A binder to the FeoA domain from Pasteurellaceae faced a mixed surface: helices carrying both hydrophobic and acidic side chains, beside a strand with accessible backbone groups. It had to cover nonpolar surface while replacing the water around polar atoms with suitable partners. All structures and outcomes here were computed, and none was measured.

Target sequence: MKNNDGLKERTLNSVPEGTTCTIVKIQADDTDMENFLFSLGCFEGEEISVISRLEQNIIITIKEARYSIDSDLASAILIDG

Starting nanobody sequence: DVQLVESGGGLVQPGGSLRLSCAASESISGISLLAWYRQGPGEQRELVAVIQNFGEIYYADSVKGRFTISRDNAKNMVYLLMSNLRPEDTAVYYCNRLFKEPWGQGTQVTVSS

Predicted complex (target, then binder):
Amino acid sequence: MKNNDGLKERTLNSVPEGTTCTIVKIQADDTDMENFLFSLGCFEGEEISVISRLEQNIIITIKEARYSIDSDLASAILIDG
Amino acid sequence: DVQLVESGGGLVQPGGSLRLSCAASESISGISLLAWYRQGPGEQRELVAVIQNFGEIYYADSVKGRFTISRDNAKNMVYLLMSNLRPEDTAVYYCNRLFKEPWGQGTQVTVSS
Repeated sequence: MKNNDGLKERTLNSVPEGTTCTIVKIQADDTDMENFLFSLGCFEGEEISVISRLEQNIIITIKEARYSIDSDLASAILIDG
Repeated sequence: DVQLVESGGGLVQPGGSLRLSCAASESISGISLLAWYRQGPGEQRELVAVIQNFGEIYYADSVKGRFTISRDNAKNMVYLLMSNLRPEDTAVYYCNRLFKEPWGQGTQVTVSS
């Protein structure tokens, strides 16, 4: 998903397993979705790692905690690169 | 695809407890993120709690410490145990996959003295 910064617009959906990225911003149409991601610690500048991809789910680590999220949530996480 | 049907609502006095149930038409073991929402009179629907297959559980600040979400994958059930209920908890409660449509009919919870 593109954003208005003019930089490369990648979401976590495009990140291969075993990769660690930096979050650029959280961008979703649903404010509850943004707040949920913030509650997990998904803030600009935080590192996020994709541990594995399982069918409909993406296993991530952020702030050393592990979560299973789907592609819709991953699409709201914009990353550097 | 999966249908989620809420039940267990009712009239309860302040300070009381109630357990809501959500029955799935198919296996939920492959559904990572399941949630309860509520919509009070004249309010927008709000997220109440989220449970993952493993990992952290999310609660809205307004219910933290009073509500407990749980899931039983073997029975294809999601639950919301509500304790120390307050009049502001009055709402139609909905169960769904997190941030997905469509919505079920919900189950009415009314907290009144």

Residues are numbered sequentially along each chain, without an antibody scheme. The nanobody's CDR1 and CDR2 met the target's strand, while CDR2 and CDR3 met its helices. The starting design served as the first lead.

## Variant 1

The interaction made by the Q to I variant at position 52 was predicted to lose strength against the current lead. Binder Q52, in CDR2, had rested against target Y67; with isoleucine, no reliable pose emerged. The branched hydrocarbon probably suited the polar strand less well than a flexible amide.

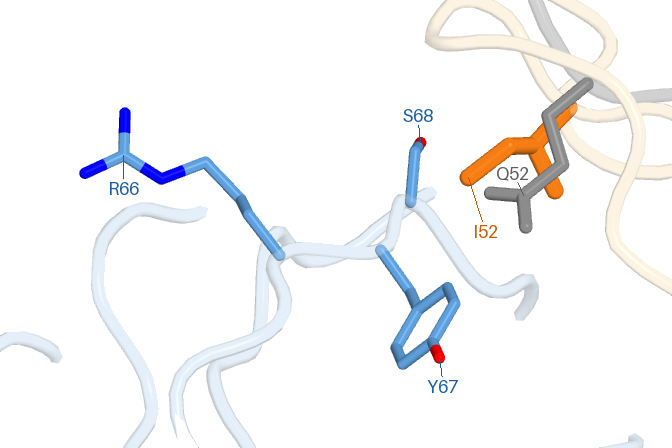
Q to I at position 52 near target R66, Y67 and S68, with the old side chain gray, the new one orange and target residues blue. Throughout, dashed lines are the polar contacts of just the one model drawn; the text goes by what most predictions agree on, which may be fewer bonds.

## Variant 2

Mutating S to N at position 32 and E to P at position 56 left the complex's predicted stability about the same. In CDR1, asparagine kept serine's hydrogen bond to the backbone of target S68. In CDR2, proline lay against target Y67 as glutamate had, suggesting that this contact needed no charge. Neither mutation was kept.

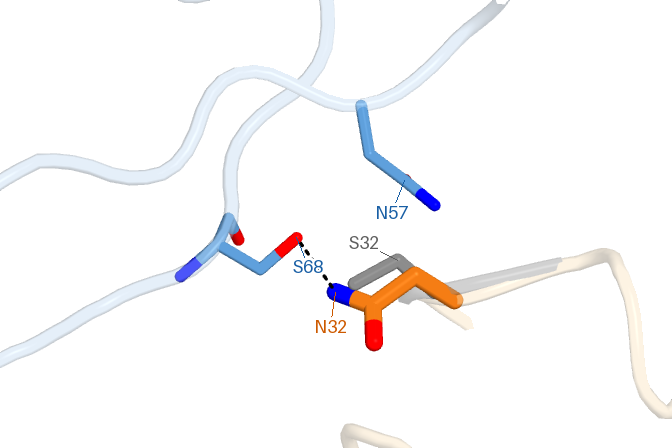
S to N at position 32, with target N57 and S68.

## Variant 3

The F to I variant at position 99 was judged an impaired binder in the prediction. In CDR3, F99 had lain against target D32, M33, F36 and L73, and the mutant could not be placed with confidence. Isoleucine, though hydrophobic, probably lacked the breadth to span this patch.

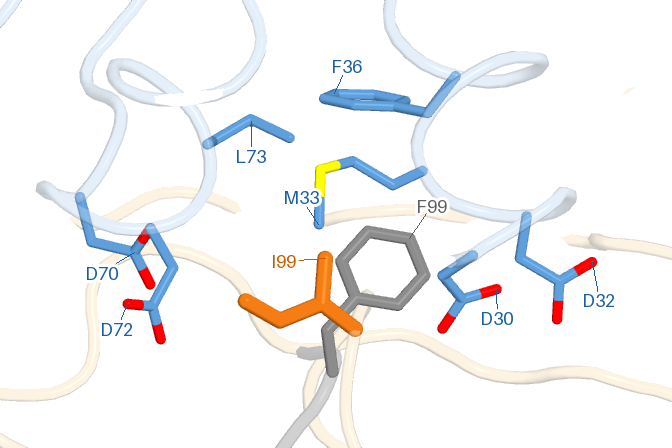
F to I at position 99, with target D32, M33, F36 and L73.

## Variant 4

With S to T at position 32 and L to M at position 98, contact with the target was expected to weaken. Binder S32 had bonded to the backbone of target S68, and CDR3 residue L98 had touched target F36. Both substitutions were conservative, yet the pose became uncertain, and neither could be blamed individually.

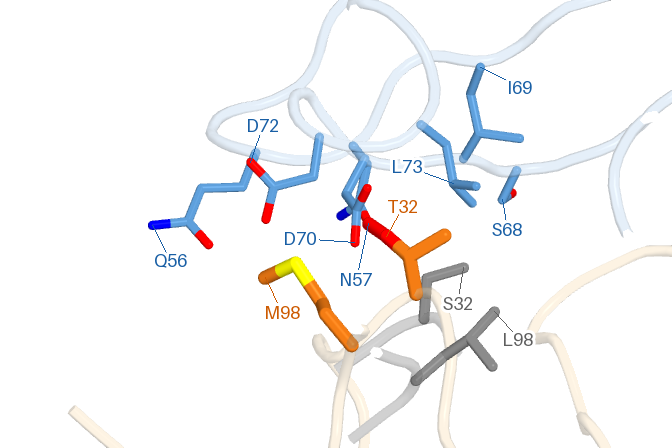
S to T at position 32 and L to M at position 98, with target residues including S68 and L73.

## Variant 5

K to Y at position 100, in CDR3, disfavored predicted binding. The lysine had formed salt bridges with target D70 and D72, and the tyrosine variant had no dependable pose. A neutral ring presumably could not replace a positive charge beside these carboxylates.

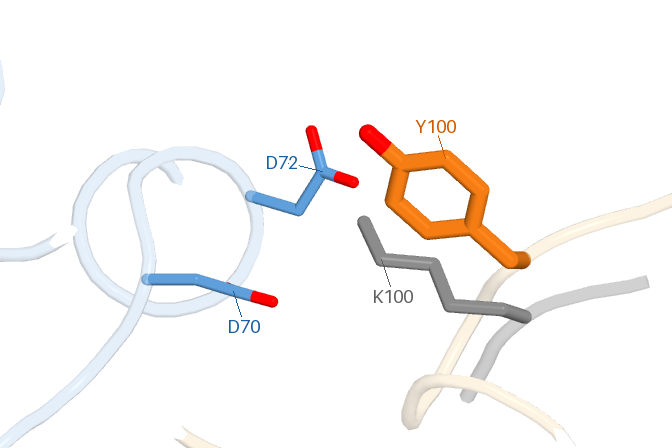
K to Y at position 100, with target D70 and D72.

## Variant 6

With G to S at position 30 and E to L at position 56, the modelled interaction kept roughly the strength of the current lead. Binder position 30 only grazed target N57, before and after. L56 reached beyond target Y67 to F36 and L40, and binder Q52 gained contact with target S68. The added contacts brought no evident benefit, and the lead stood.

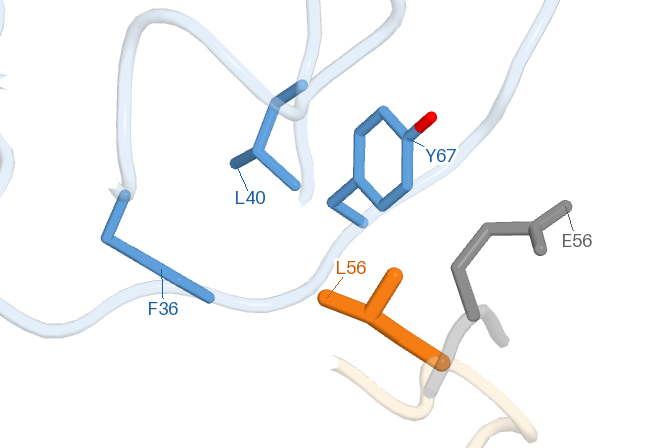
E to L at position 56, with target F36, L40 and Y67.

## Variant 7

S to H at position 32, together with L to I at position 98, destabilized the computed complex. No convincing pose remained to show the former contacts with target S68 and F36. The imidazole may have crowded the strand, or isoleucine's branching may have altered the fit at the helix.

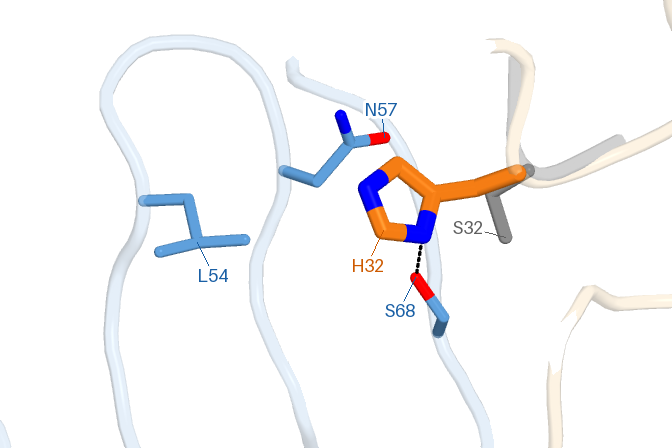
S to H at position 32, with target L54, N57 and S68.

## Variant 8

For Y to E at position 58 with L to V at position 98, the predicted verdict was an impaired binder. CDR2 residue Y58 had covered target F36 and S39, with binder L98 also meeting F36. The mutant's placement was unresolved, plausibly because both changes withdrew nonpolar surface from that ring and one introduced a charge beside it.

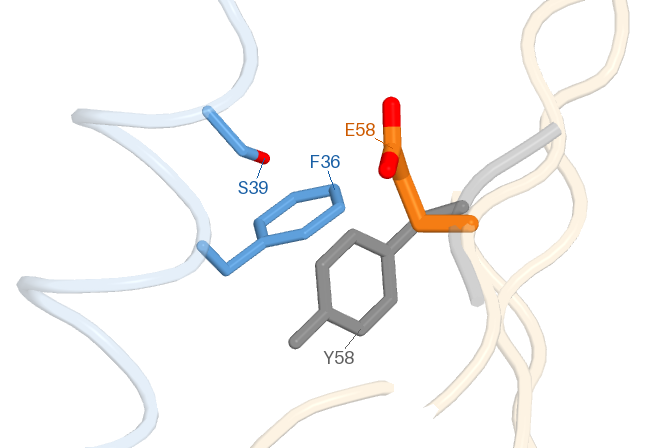
Y to E at position 58, with target F36 and S39.

## Variant 9

When E to P at position 56 and E to R at position 101 were applied, contact with the target was expected to strengthen. Proline preserved the packing against target Y67, while CDR3 position 101 made no persistent contact in either form, so the contacts did not explain the gain. Removing two carboxylates and adding a cation may have suited this acidic target. The variant became the current lead.

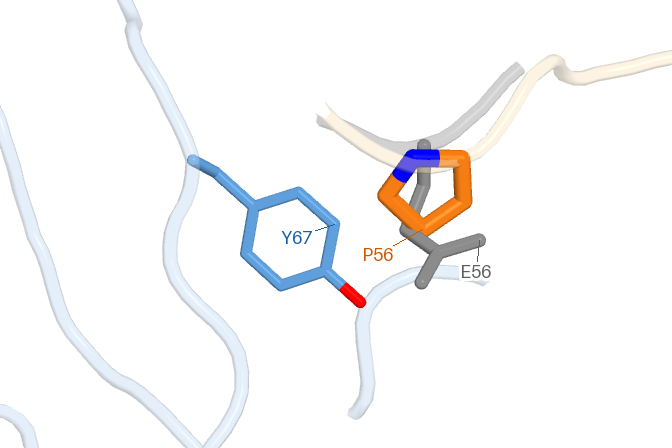
E to P at position 56, with target Y67.

## Variant 10

I to V at position 31, combined with Y to F at position 58, favored predicted binding. Binder position 31, in CDR1, had no lasting contact either way. In the current lead, Y58 touched only target F36, whereas F58 also reached S39. The ring may have settled better without its hydroxyl, although the mutations were not separated. Both were carried forward.

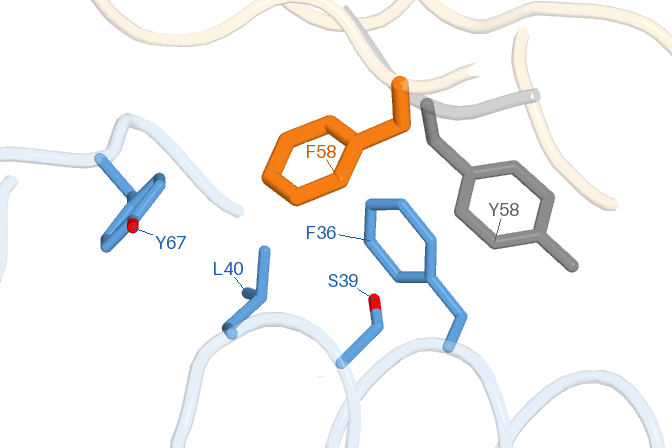
Y to F at position 58, with target F36, S39, L40 and Y67.

## Variant 11

The interaction made with F to L at position 58 and F to M at position 99 lost much of its predicted strength. Both binder rings had bordered target F36, with F99 also covering D32, M33 and L73. Without them no trustworthy pose was found, again suggesting that hydrophobicity alone could not substitute for aromatic shape.

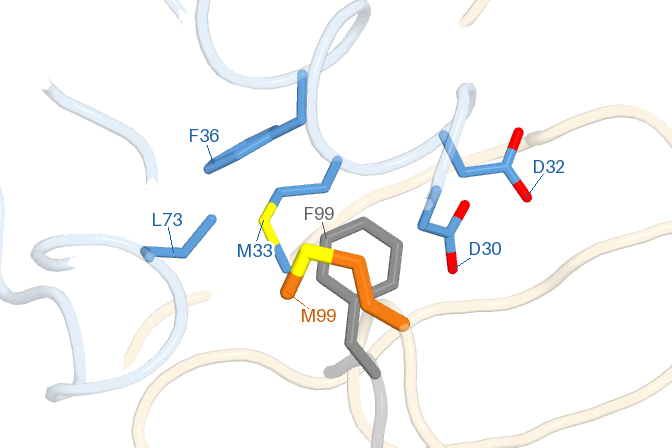
F to M at position 99, with target D32, M33, F36 and L73.

## Variant 12

S to N at position 32 and F to Y at position 58 together destabilized the modelled complex. Binder Y58 still met target F36 and S39. N32 kept the backbone hydrogen bond to target S68 but lost the additional bond and packing that serine made there in the current lead. Binder L33 also parted from target I69, and binder Q52 from target Y67. Asparagine had been tolerated earlier, so any cost it carried may have depended on context.

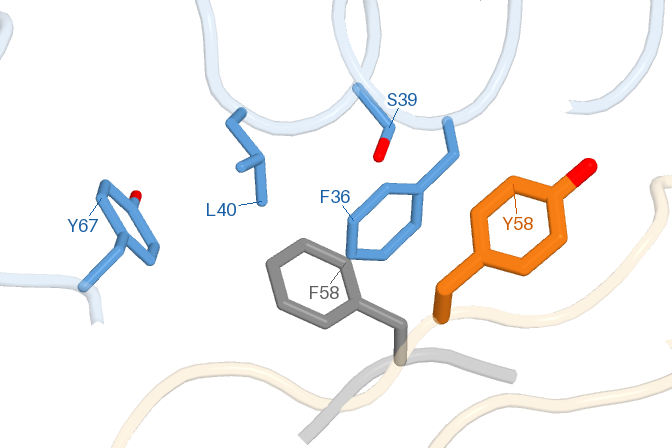
F to Y at position 58, with target F36, S39, L40 and Y67.

## Variant 13

The variant with V to I at position 50 and L to I at position 98 was predicted to be a severely impaired binder. V50, in CDR2, and L98 had both pressed against target F36, and the new pose was indeterminate. So large a loss from an added methylene and a shifted branch suggested a tight fit around that ring.

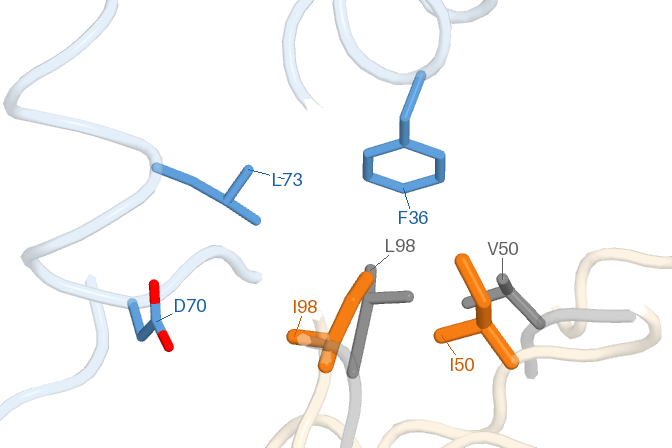
V to I at position 50 and L to I at position 98, with target F36, D70 and L73.

## Variant 14

With V to I at position 31 and F to W at position 58, contact with the target was expected to strengthen. The restored binder I31 still made no steady contact. W58 kept the packing on target F36 and S39 and added a hydrogen bond to S39, as an indole NH can. This new lead differed from variant 9 only at position 58, supporting tryptophan over the original tyrosine.

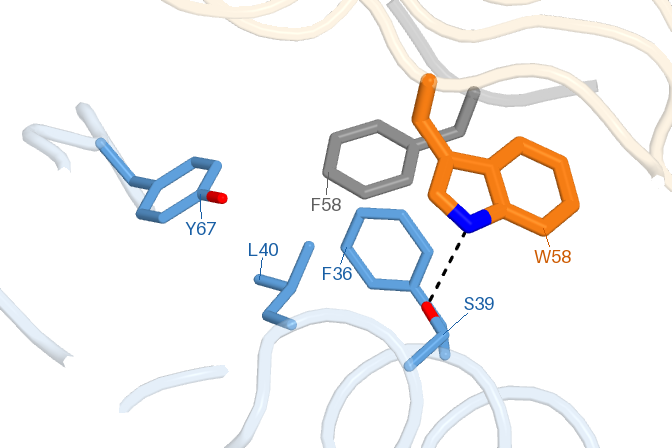
F to W at position 58, with target F36, S39, L40 and Y67.

## Variant 15

V to T at position 50 with L to G at position 98 strongly disfavored predicted binding. Both original side chains had touched target F36, and the mutant could not be positioned reliably. Threonine brought a hydroxyl to a nonpolar contact and glycine removed a side chain altogether, probably leaving the ring poorly enclosed.

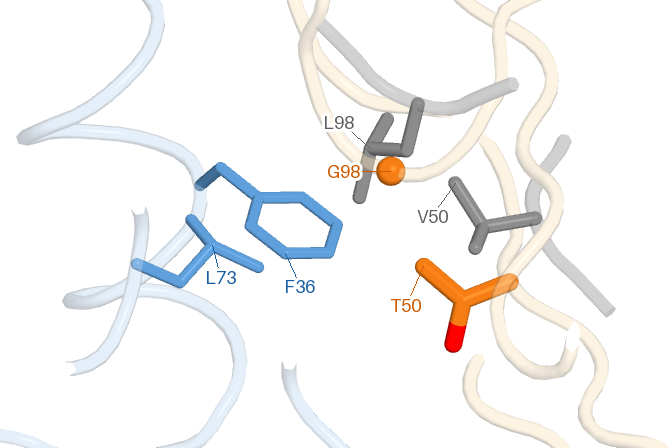
V to T at position 50 and L to G at position 98, with target F36 and L73.

## Variant 16

The computed interaction weakened sharply with F to D at position 54 and F to N at position 99. In the current lead, CDR2 residue F54 only brushed target R66, whereas F99 covered the helical patch around target M33 and F36. No credible pose remained. Losing F99 was the likelier cause, given variant 3, though the aspartate may have contributed.

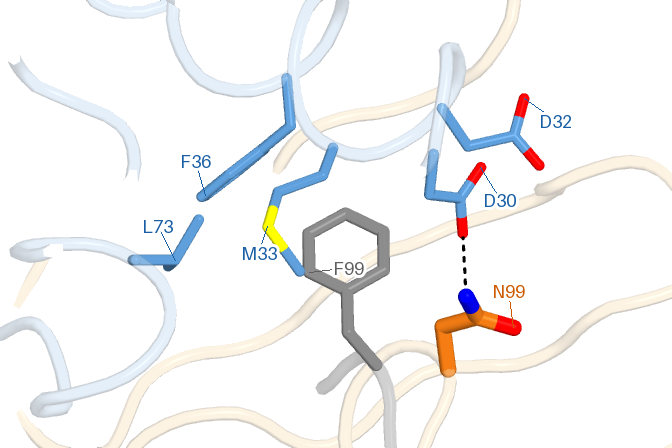
F to N at position 99, with target D32, M33, F36 and L73.

## Variant 17

G to E at position 55, in CDR2, stabilized the predicted complex. Like the glycine, the glutamate only skimmed target R66, but neighboring binder F54 now packed against target R66, Y67 and S68. The benefit therefore seemed indirect, perhaps arising from a changed loop conformation or a distant attraction to the arginine. This variant became the current lead.

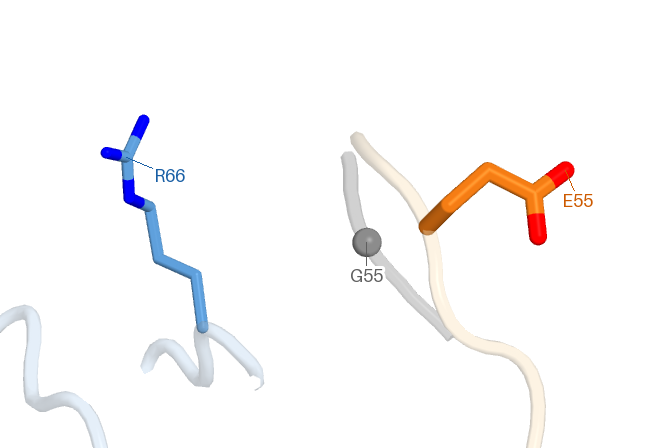
G to E at position 55, with target R66.

## Variant 18

For Q to Y at position 52 with L to I at position 98, the predicted verdict was a greatly impaired binder. In the current lead, Q52 hydrogen-bonded to the backbone of target R66 and S68 and lay against Y67, while L98 met target F36. The mutant yielded no well-defined pose. Tyrosine, like isoleucine earlier, lacked an amide able to both donate and accept along the strand, but the change at position 98 shared the suspicion.

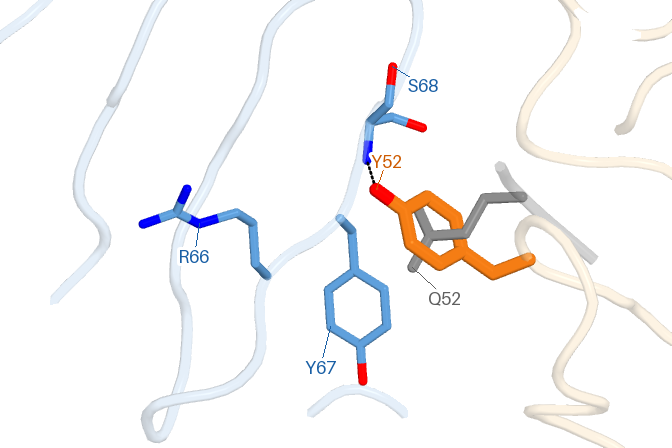
Q to Y at position 52, with target R66, Y67 and S68.

## What the site favored

Variant 17 was the best design overall, with a confidently modelled interface and predicted binding far better than at the start. It carried G to E at position 55, E to P at position 56, Y to W at position 58 and E to R at position 101.

Final sequence: DVQLVESGGGLVQPGGSLRLSCAASESISGISLLAWYRQGPGEQRELVAVIQNFEPIWYADSVKGRFTISRDNAKNMVYLLMSNLRPEDTAVYYCNRLFKRPWGQGTQVTVSS

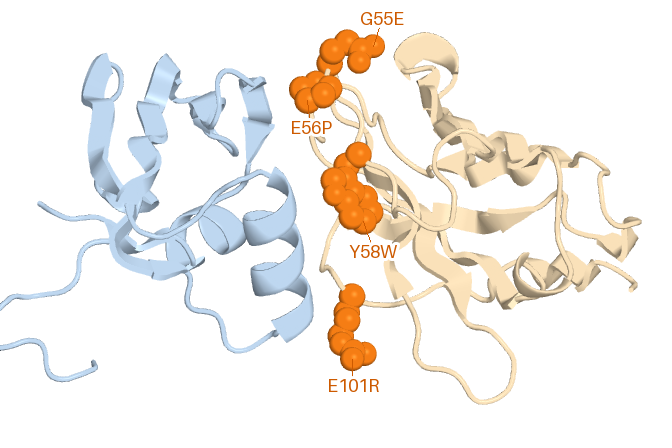
The final complex, with the target pale blue, the binder pale orange and side chains that differ from the start as orange spheres.

On the helices, the predictions favored enclosing target F36 with aliphatic L47, V50 and L98 and aromatic W58 and F99 from the binder, with W58 also bonding to target S39. Beside target D70 and D72, they favored a cation at binder position 100.

Along the strand, they favored a small hydroxyl at binder position 32 and an amide at position 52 to engage the target backbone, flanked by packing from binder L33, F54 and P56. Glutamate at position 55 appeared to help F54 settle, while position 56 tolerated varied chemistry.

The predictions argued against nonaromatic residues at binder positions 58 and 99, hydrophobic replacements for Q52, and loss of the charge at position 100. Every variant that altered V50 or L98 also fared worse, and although neither was changed alone, the results favored leaving that fit around target F36 undisturbed.